How can a small protein cover a surface where greasy side chains lie among charged ones? Burying nonpolar atoms is generally favorable, but a charge stripped of water needs a partner. This site on an IS3 family transposase from Actinomycetes poses that problem across helices, a strand and nearby loops.

Target sequence: MLRRFDAIAPDVLWWGDITEIETGEGKLSLASVHDAFSRRVLGYAMGELHDASLVSAALKMAVAMRGGAVDGVIFHGDRGSEYTSETYNNLCGRLGVVQSMGCVGSALDNAAAESFHSTIKVEYIRRHRFTTRAEARLKIATWIVDFFNRYRRHSAADGLPPVEFERIINQKRAGARSRAQAA

The starting design, a 66-residue minibinder: MTLQERFEAVKANEKVQVRVLKDEDTGSIILAVTKGTIENLLNISEGLTPKVLEKFVINAESLIED

Predicted complex (target, then binder):
């Protein structure tokens, strides 16, 4: 992965993962999609089953967060049946998302997915008791948006929170394009 | 259709449920769309701007189209 700031930017590579949360009512599954460059969580869905519908809902939210269409962003997820289903593959095709296959995904940096997965587990899920699934859904959604994306700093993002890092990088890219066009 | 008309259509659609939730501990306001047991949540505590609403509506329409 060369040129992470010049040639590779947000919406080049997205990571997907599924995390289980224990509640007093039983397990809740969280499917998440995050940007490998910025570490930002772009989409997430929670449900009682970790299946193709769950991961599809997370991907749909990520694409909606970017305006409803993307142009060839690469998606890498675990090998589970959720990400290899015909339903999920067809959805990716309709949305302009290219699924990475096996060894291609393993050649790329997995640090973004591992960082979010271990961060939410260690820093939040394991430190909280959720009585109900509804409570867990609300608290996790709040944590993702109000803390992880907006305030939690990452060394891989120049010590910035994901949203702020994306804003700065996008401003630099816009400025570079304007100067190049004026020339 | 206008964004407001699209939002009203989403709220009226039988395939999804739209709810406004409040996290009492943080005061966060969350707009949720649910299909079956699957739920997407969008934090709107800093305001429900047209851009934020459009992202919610696009996501909800995508769930409906399934």
């Amino acid at each position: 992965m060369l040129r992470r700031f010049d040639a590779i930017a947000p919406d080049v590579l997205w990571w997907g993962d599924i995390t289980e949360i224990e509640t007093g009512e039983g397990k809740l599954s969280l499917a998440s999609v995050h940007d490998a460059f910025s570490r930002r969580v772009l989409g997430y869905a929670m449900g009682e089953l970790h299946d193709a519908s769950l991961v599809s809902a997370a991907l749909k939210m990520a694409v909606a967060m970017r305006g409803g269409a993307v142009d060839g962003v690469i998606f890498h997820g675990d090998r589970g049946s959720e990400y290899t289903s015909e339903t999920y593959n067809n959805l990716c095709g309709r949305l302009g998302v290219v699924q990475s296959m096996g060894c291609v995904g393993s050649a790329l940096d997995n640090a973004a997915a591992e960082s979010f997965h271990s961060t939410i587990k260690v820093e939040y899920i394991r430190r909280h008791r959720f009585t109900t699934r509804a409570e867990a859904r609300l608290k996790i959604a709040t944590w993702i948006v109000d803390f992880f994306n907006r305030y939690r700093r990452h060394s891989a993002a120049d010590g910035l929170p994901p949203v702020e890092f994306e804003r700065i990088i996008n401003q630099k890219r816009a400025g570079a394009r304007s100067r190049a066009q004026a020339a | 259709m206008t964004l407001q008309e699209r939002f009203e259509a989403v709220k009226a659609n039988e395939k999804v449920q739209v709810r406004v939730l409040k996290d009492e501990d943080t005061g966060s306001i969350i707009l949720a769309v649910t299909k079956g047991t699957i739920e997407n949540l969008l934090n709107i505590s800093e305001g429900l701007t047209p851009k934020v609403l459009e992202k919610f509506v696009i996501n909800a329409e995508s769930l409906i189209e399934d």

Every structure and effect on binding described here is computed, not measured. Each design makes one replacement in the binder and is compared with the baseline, the best design so far.

What happens on changing glutamate 39 to valine, in the binder's third strand?

Result: Predicted affinity decreases sharply. Glu39 pairs its backbone with target Met46, while its side chain forms a salt bridge with target Arg137. The valine variant cannot be placed reliably on the target. Valine suits strands but has no charge, so the missing salt bridge is a likely cause.

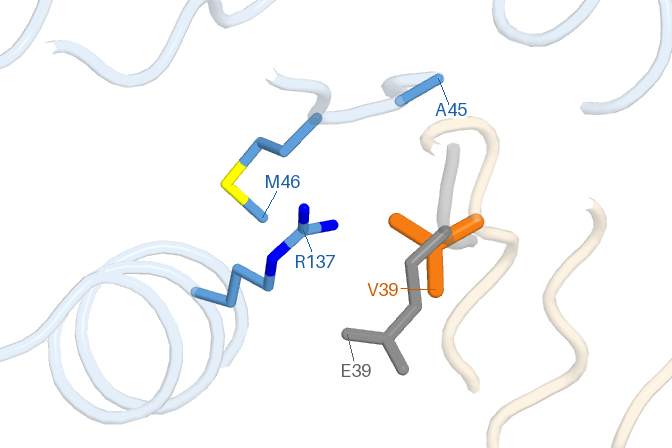
Glutamate 39 (gray) to valine (orange), overlaid on the baseline pose, with target Ala45, Met46 and Arg137 in blue. Only one of the repeated predictions is pictured each time, with dashes for its possible hydrogen bonds; the text follows the consensus of the predictions, so the two can differ.

What about the neighboring position, with isoleucine 38 to methionine?

Result: This is predicted to be strongly deleterious. Ile38 rests against target Ser53 and Leu54, and with methionine no dependable complex emerges. Both are nonpolar, which suggests that isoleucine's branched shape or its preference for strands matters.

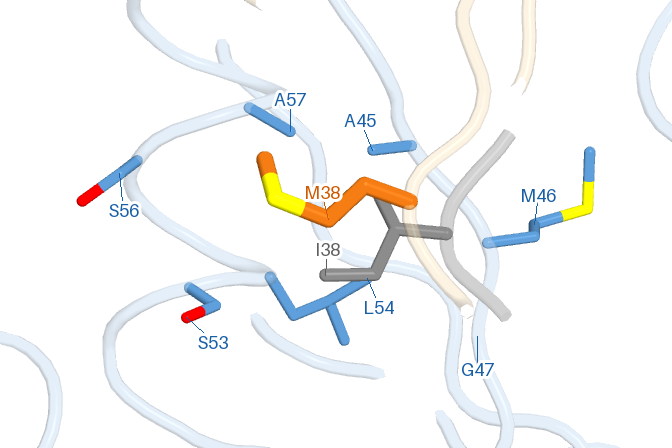
Isoleucine 38 to methionine, overlaid on the baseline pose near target Ser53 and Leu54.

In the first strand, how does aspartate 23 to tyrosine fare?

Result: It is predicted to be very damaging. Asp23 touches target Leu138, forms a salt bridge with Lys139 and hydrogen bonds to Thr142. The variant has no convincing bound arrangement, perhaps because tyrosine removes the charge and adds a bulky ring.

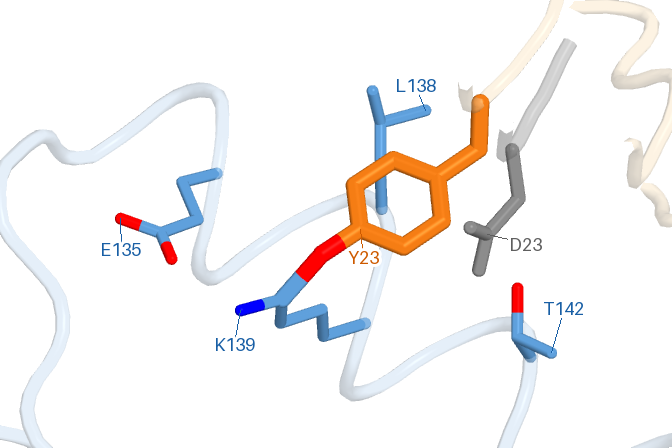
Aspartate 23 to tyrosine, with target Leu138, Lys139 and Thr142.

What follows from serine 28 to aspartate, in the second strand?

Result: Predicted affinity decreases steeply. Ser28 hydrogen bonds to target Asp146. Aspartate would put two negative charges side by side, which may explain why the variant's placement becomes uncertain.

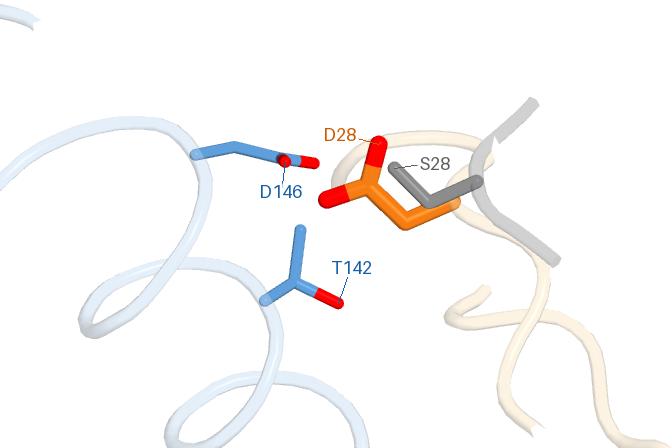
Serine 28 to aspartate, overlaid on the baseline pose beside target Thr142 and Asp146.

And serine 28 to valine?

Result: This is predicted to be advantageous, and it becomes the baseline. Val28 gives up the hydrogen bond and lies against target Thr142 and Asp146. Binder Asp23 and Asn43 also lose hydrogen bonds, while Ile30 reaches target Ala141 and Leu41 reaches target Tyr44. The added packing apparently outweighs the polar losses.

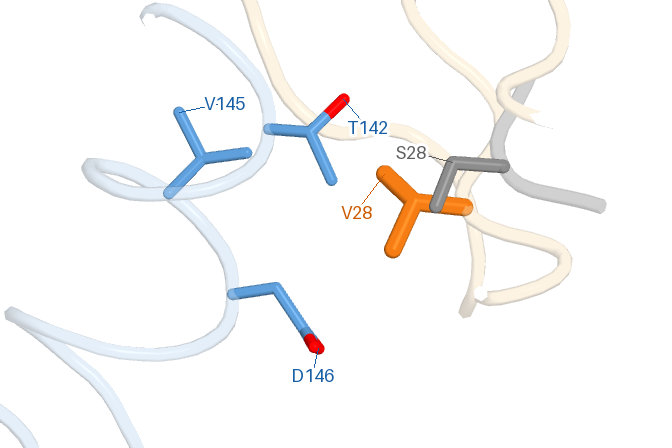
Serine 28 to valine, with target Thr142, Val145 and Asp146.

With Val28 in place, what does aspartate 23 to lysine do?

Result: It is predicted to be highly deleterious. The negative partner of target Lys139 turns positive, and no reliable complex is found. Repulsion between the lysines is a plausible contributor.

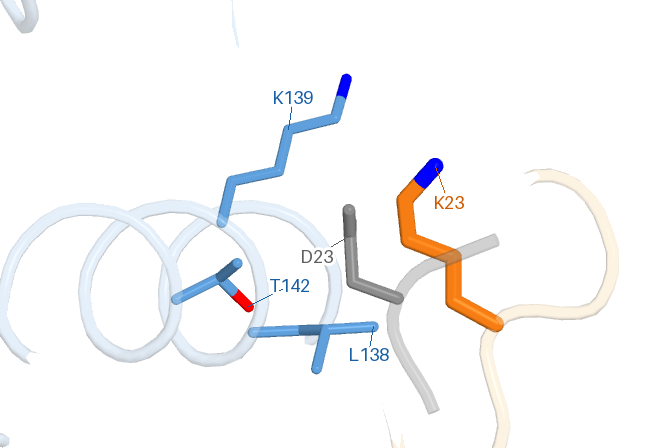
Aspartate 23 to lysine, with target Leu138, Lys139 and Thr142.

In the binder's second helix, what comes of serine 62 to leucine?

Result: Predicted affinity increases greatly, and Leu62 is carried forward. It keeps serine's contact and backbone hydrogen bond with target Lys60 and also reaches target Leu95, probably burying nonpolar surface. Nearby, binder Glu65 gains a salt bridge with target Arg94.

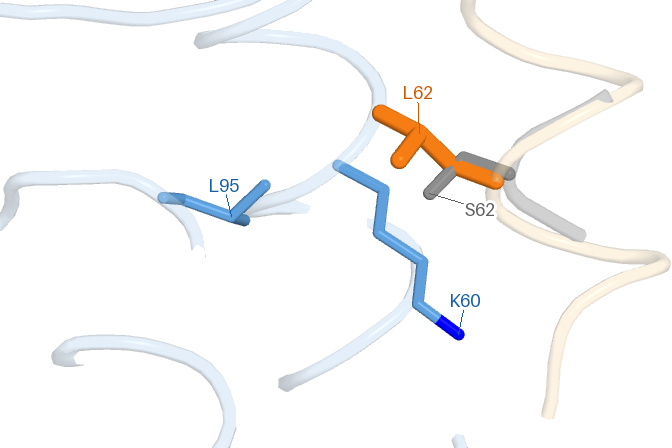
Serine 62 to leucine, with target Lys60 and Leu95.

How does aspartate 23 to lysine behave on this baseline?

Result: It is again predicted to be very damaging. The complex can now be modelled, but Lys23 makes no lasting contact with the target. Binder Asp25 loses its own salt bridge to target Lys139, and Thr26 and Val28 leave target Thr142, so the harm seems to spread along the adjoining loop.

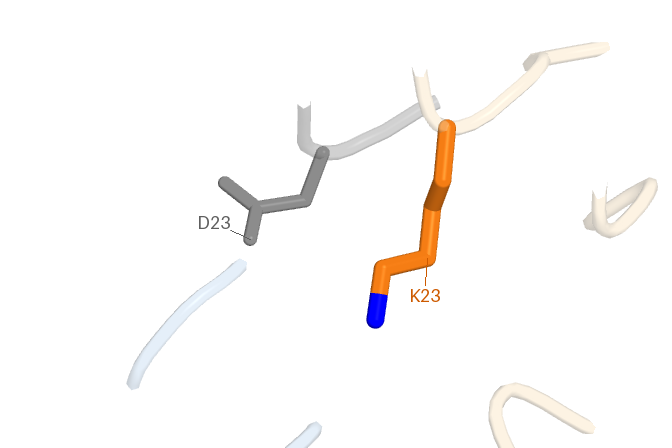
Aspartate 23 to lysine, with the baseline binder overlaid on the new pose and no target residue near enough to draw.

What is the effect of valine 28 to leucine?

Result: Predicted affinity decreases. Leucine meets the same target residues, Thr142 and Asp146, while binder Thr37 loses a hydrogen bond to the backbone of target Glu48. The local contacts do not explain the outcome, though the smaller valine may suit this strand better.

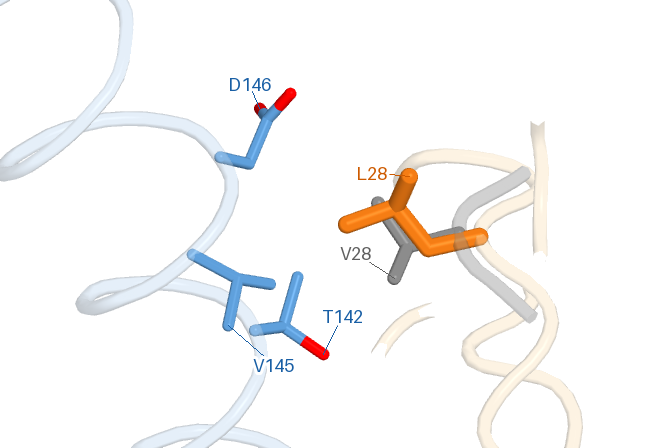
Valine 28 to leucine, with target Thr142, Val145 and Asp146.

What if the replacement is aspartate 23 to valine?

Result: This is predicted to be strongly deleterious. Val23 touches only target Leu138, without the salt bridge to Lys139, and binder Thr26 and Val28 lose their target contacts. With aromatic, positive and small nonpolar replacements all faring badly, the negative charge looks important.

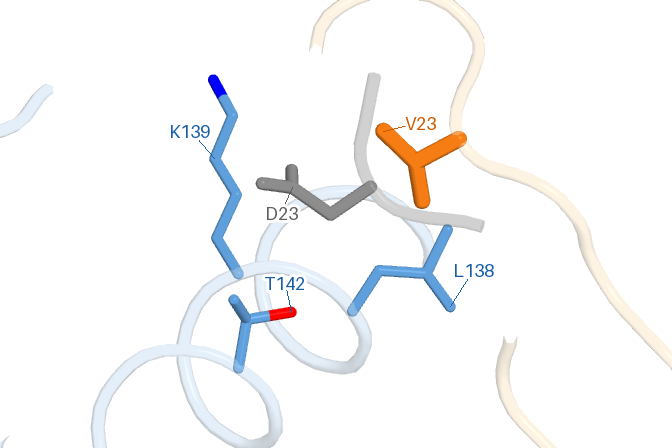
Aspartate 23 to valine, with target Leu138, Lys139 and Thr142.

Back in the helix, how does leucine 62 to asparagine fare?

Result: Predicted affinity decreases markedly. Asparagine keeps the contacts with target Lys60 but loses target Leu95. Since it is polar and close to leucine in size, this supports the idea that nonpolar contact is what counts here.

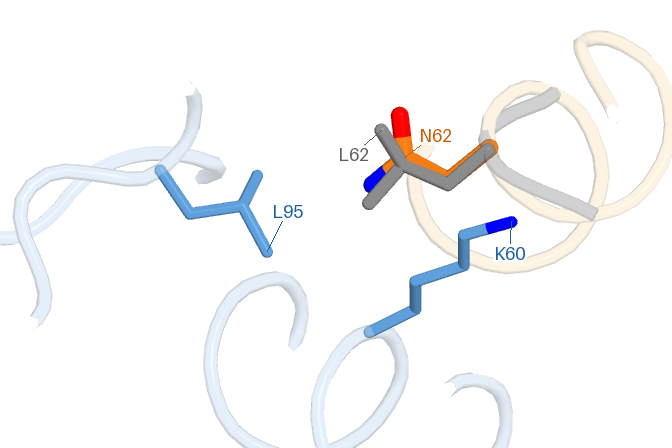
Leucine 62 to asparagine, with target Lys60 and Leu95.

In a binder loop, what does glutamate 46 to arginine do?

Result: It is predicted to be severely damaging. Glu46 forms a salt bridge with target Arg150, and the variant finds no trustworthy position on the target. An attraction has presumably become a repulsion.

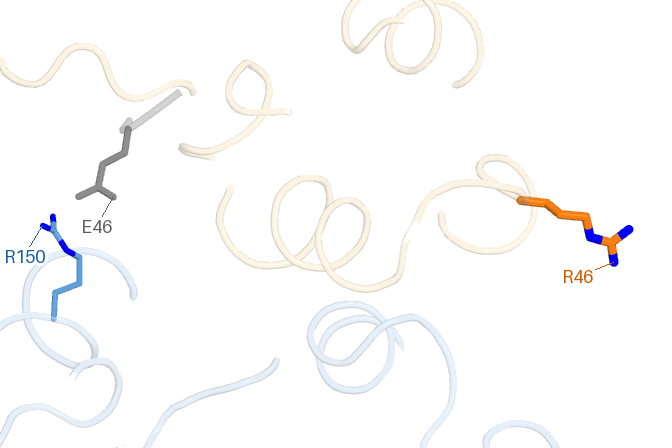
Glutamate 46 to arginine, overlaid on the baseline pose beside target Arg150.

What about leucine 41 to proline, in the third strand?

Result: This is predicted to be deleterious. Proline retains the backbone hydrogen bond to target Tyr44, still lies against Tyr44 and Ala141, and adds Met46, so the contacts offer no explanation. Its ring restricts the backbone and removes an amide hydrogen, which may strain the strand.

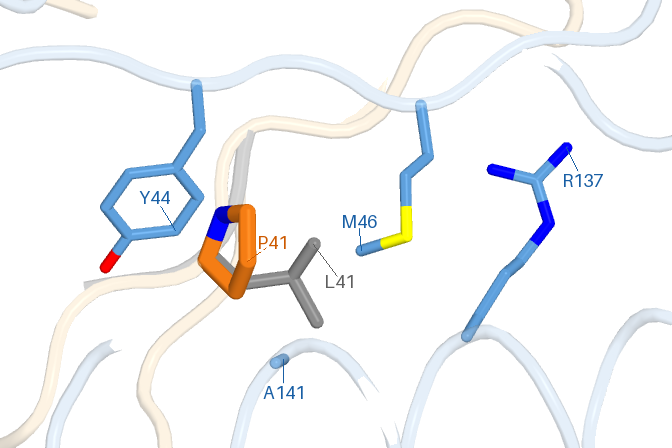
Leucine 41 to proline, with target Tyr44, Met46, Arg137 and Ala141.

In the second strand, what follows from isoleucine 30 to phenylalanine?

Result: It is predicted to be beneficial, and Phe30 joins the baseline. Ile30 only grazes target Leu138 and Val145, whereas the ring sits against both, along with Ala141 and Thr142. It probably fills space left open along the target helix. Elsewhere, binder Leu42 gains contact with target Met65, and Leu41 loses its packing against target Tyr44.

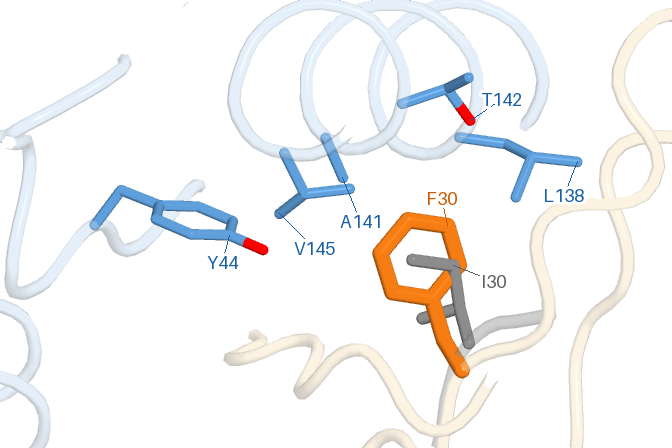
Isoleucine 30 to phenylalanine, with target Leu138, Ala141, Thr142 and Val145.

At the binder's C-terminus, what comes of aspartate 66 to valine?

Result: This is predicted to be neutral, and the baseline keeps Asp66. The salt bridge with target Lys60 gives way to a backbone hydrogen bond with target Arg94. The new bond may compensate, or a charge pair at the chain's tip may contribute little.

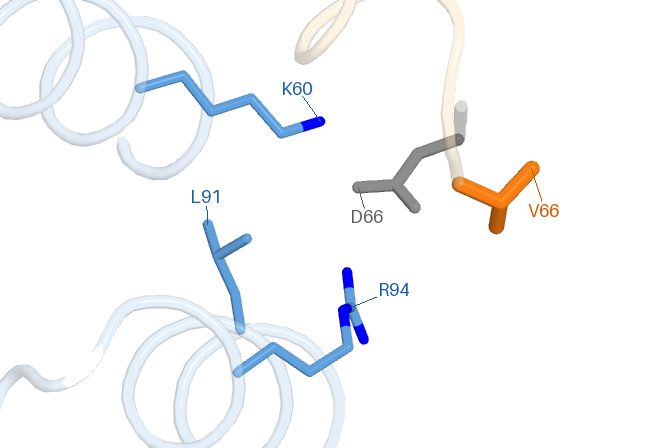
Aspartate 66 to valine, with target Lys60, Leu91 and Arg94.

The best design overall carries Val28, Phe30 and Leu62, and its predicted affinity is far above that of the start.

Final sequence: MTLQERFEAVKANEKVQVRVLKDEDTGVIFLAVTKGTIENLLNISEGLTPKVLEKFVINAELLIED

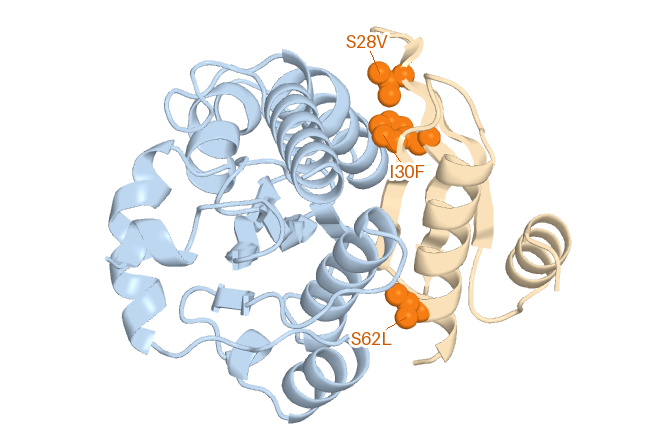
The final complex, with the target pale blue, the binder pale orange and the side chains that differ from the start as orange spheres.

What does this target want from a binder? The predictions favor nonpolar side chains sized to their sites: a compact valine at 28 against target Thr142, an aromatic ring at 30 between target Leu138 and Val145, and a leucine at 62 reaching target Leu95. In the third strand, they favor keeping the branched Ile38 and avoiding proline at 41.

They also favor negative charges at binder positions 23, 39 and 46, facing target Lys139, Arg137 and Arg150 respectively, while the charge at 66 appears dispensable. They disfavor removing or reversing those three charges, placing an acid at 28 beside target Asp146, and leaving a polar side chain at 62.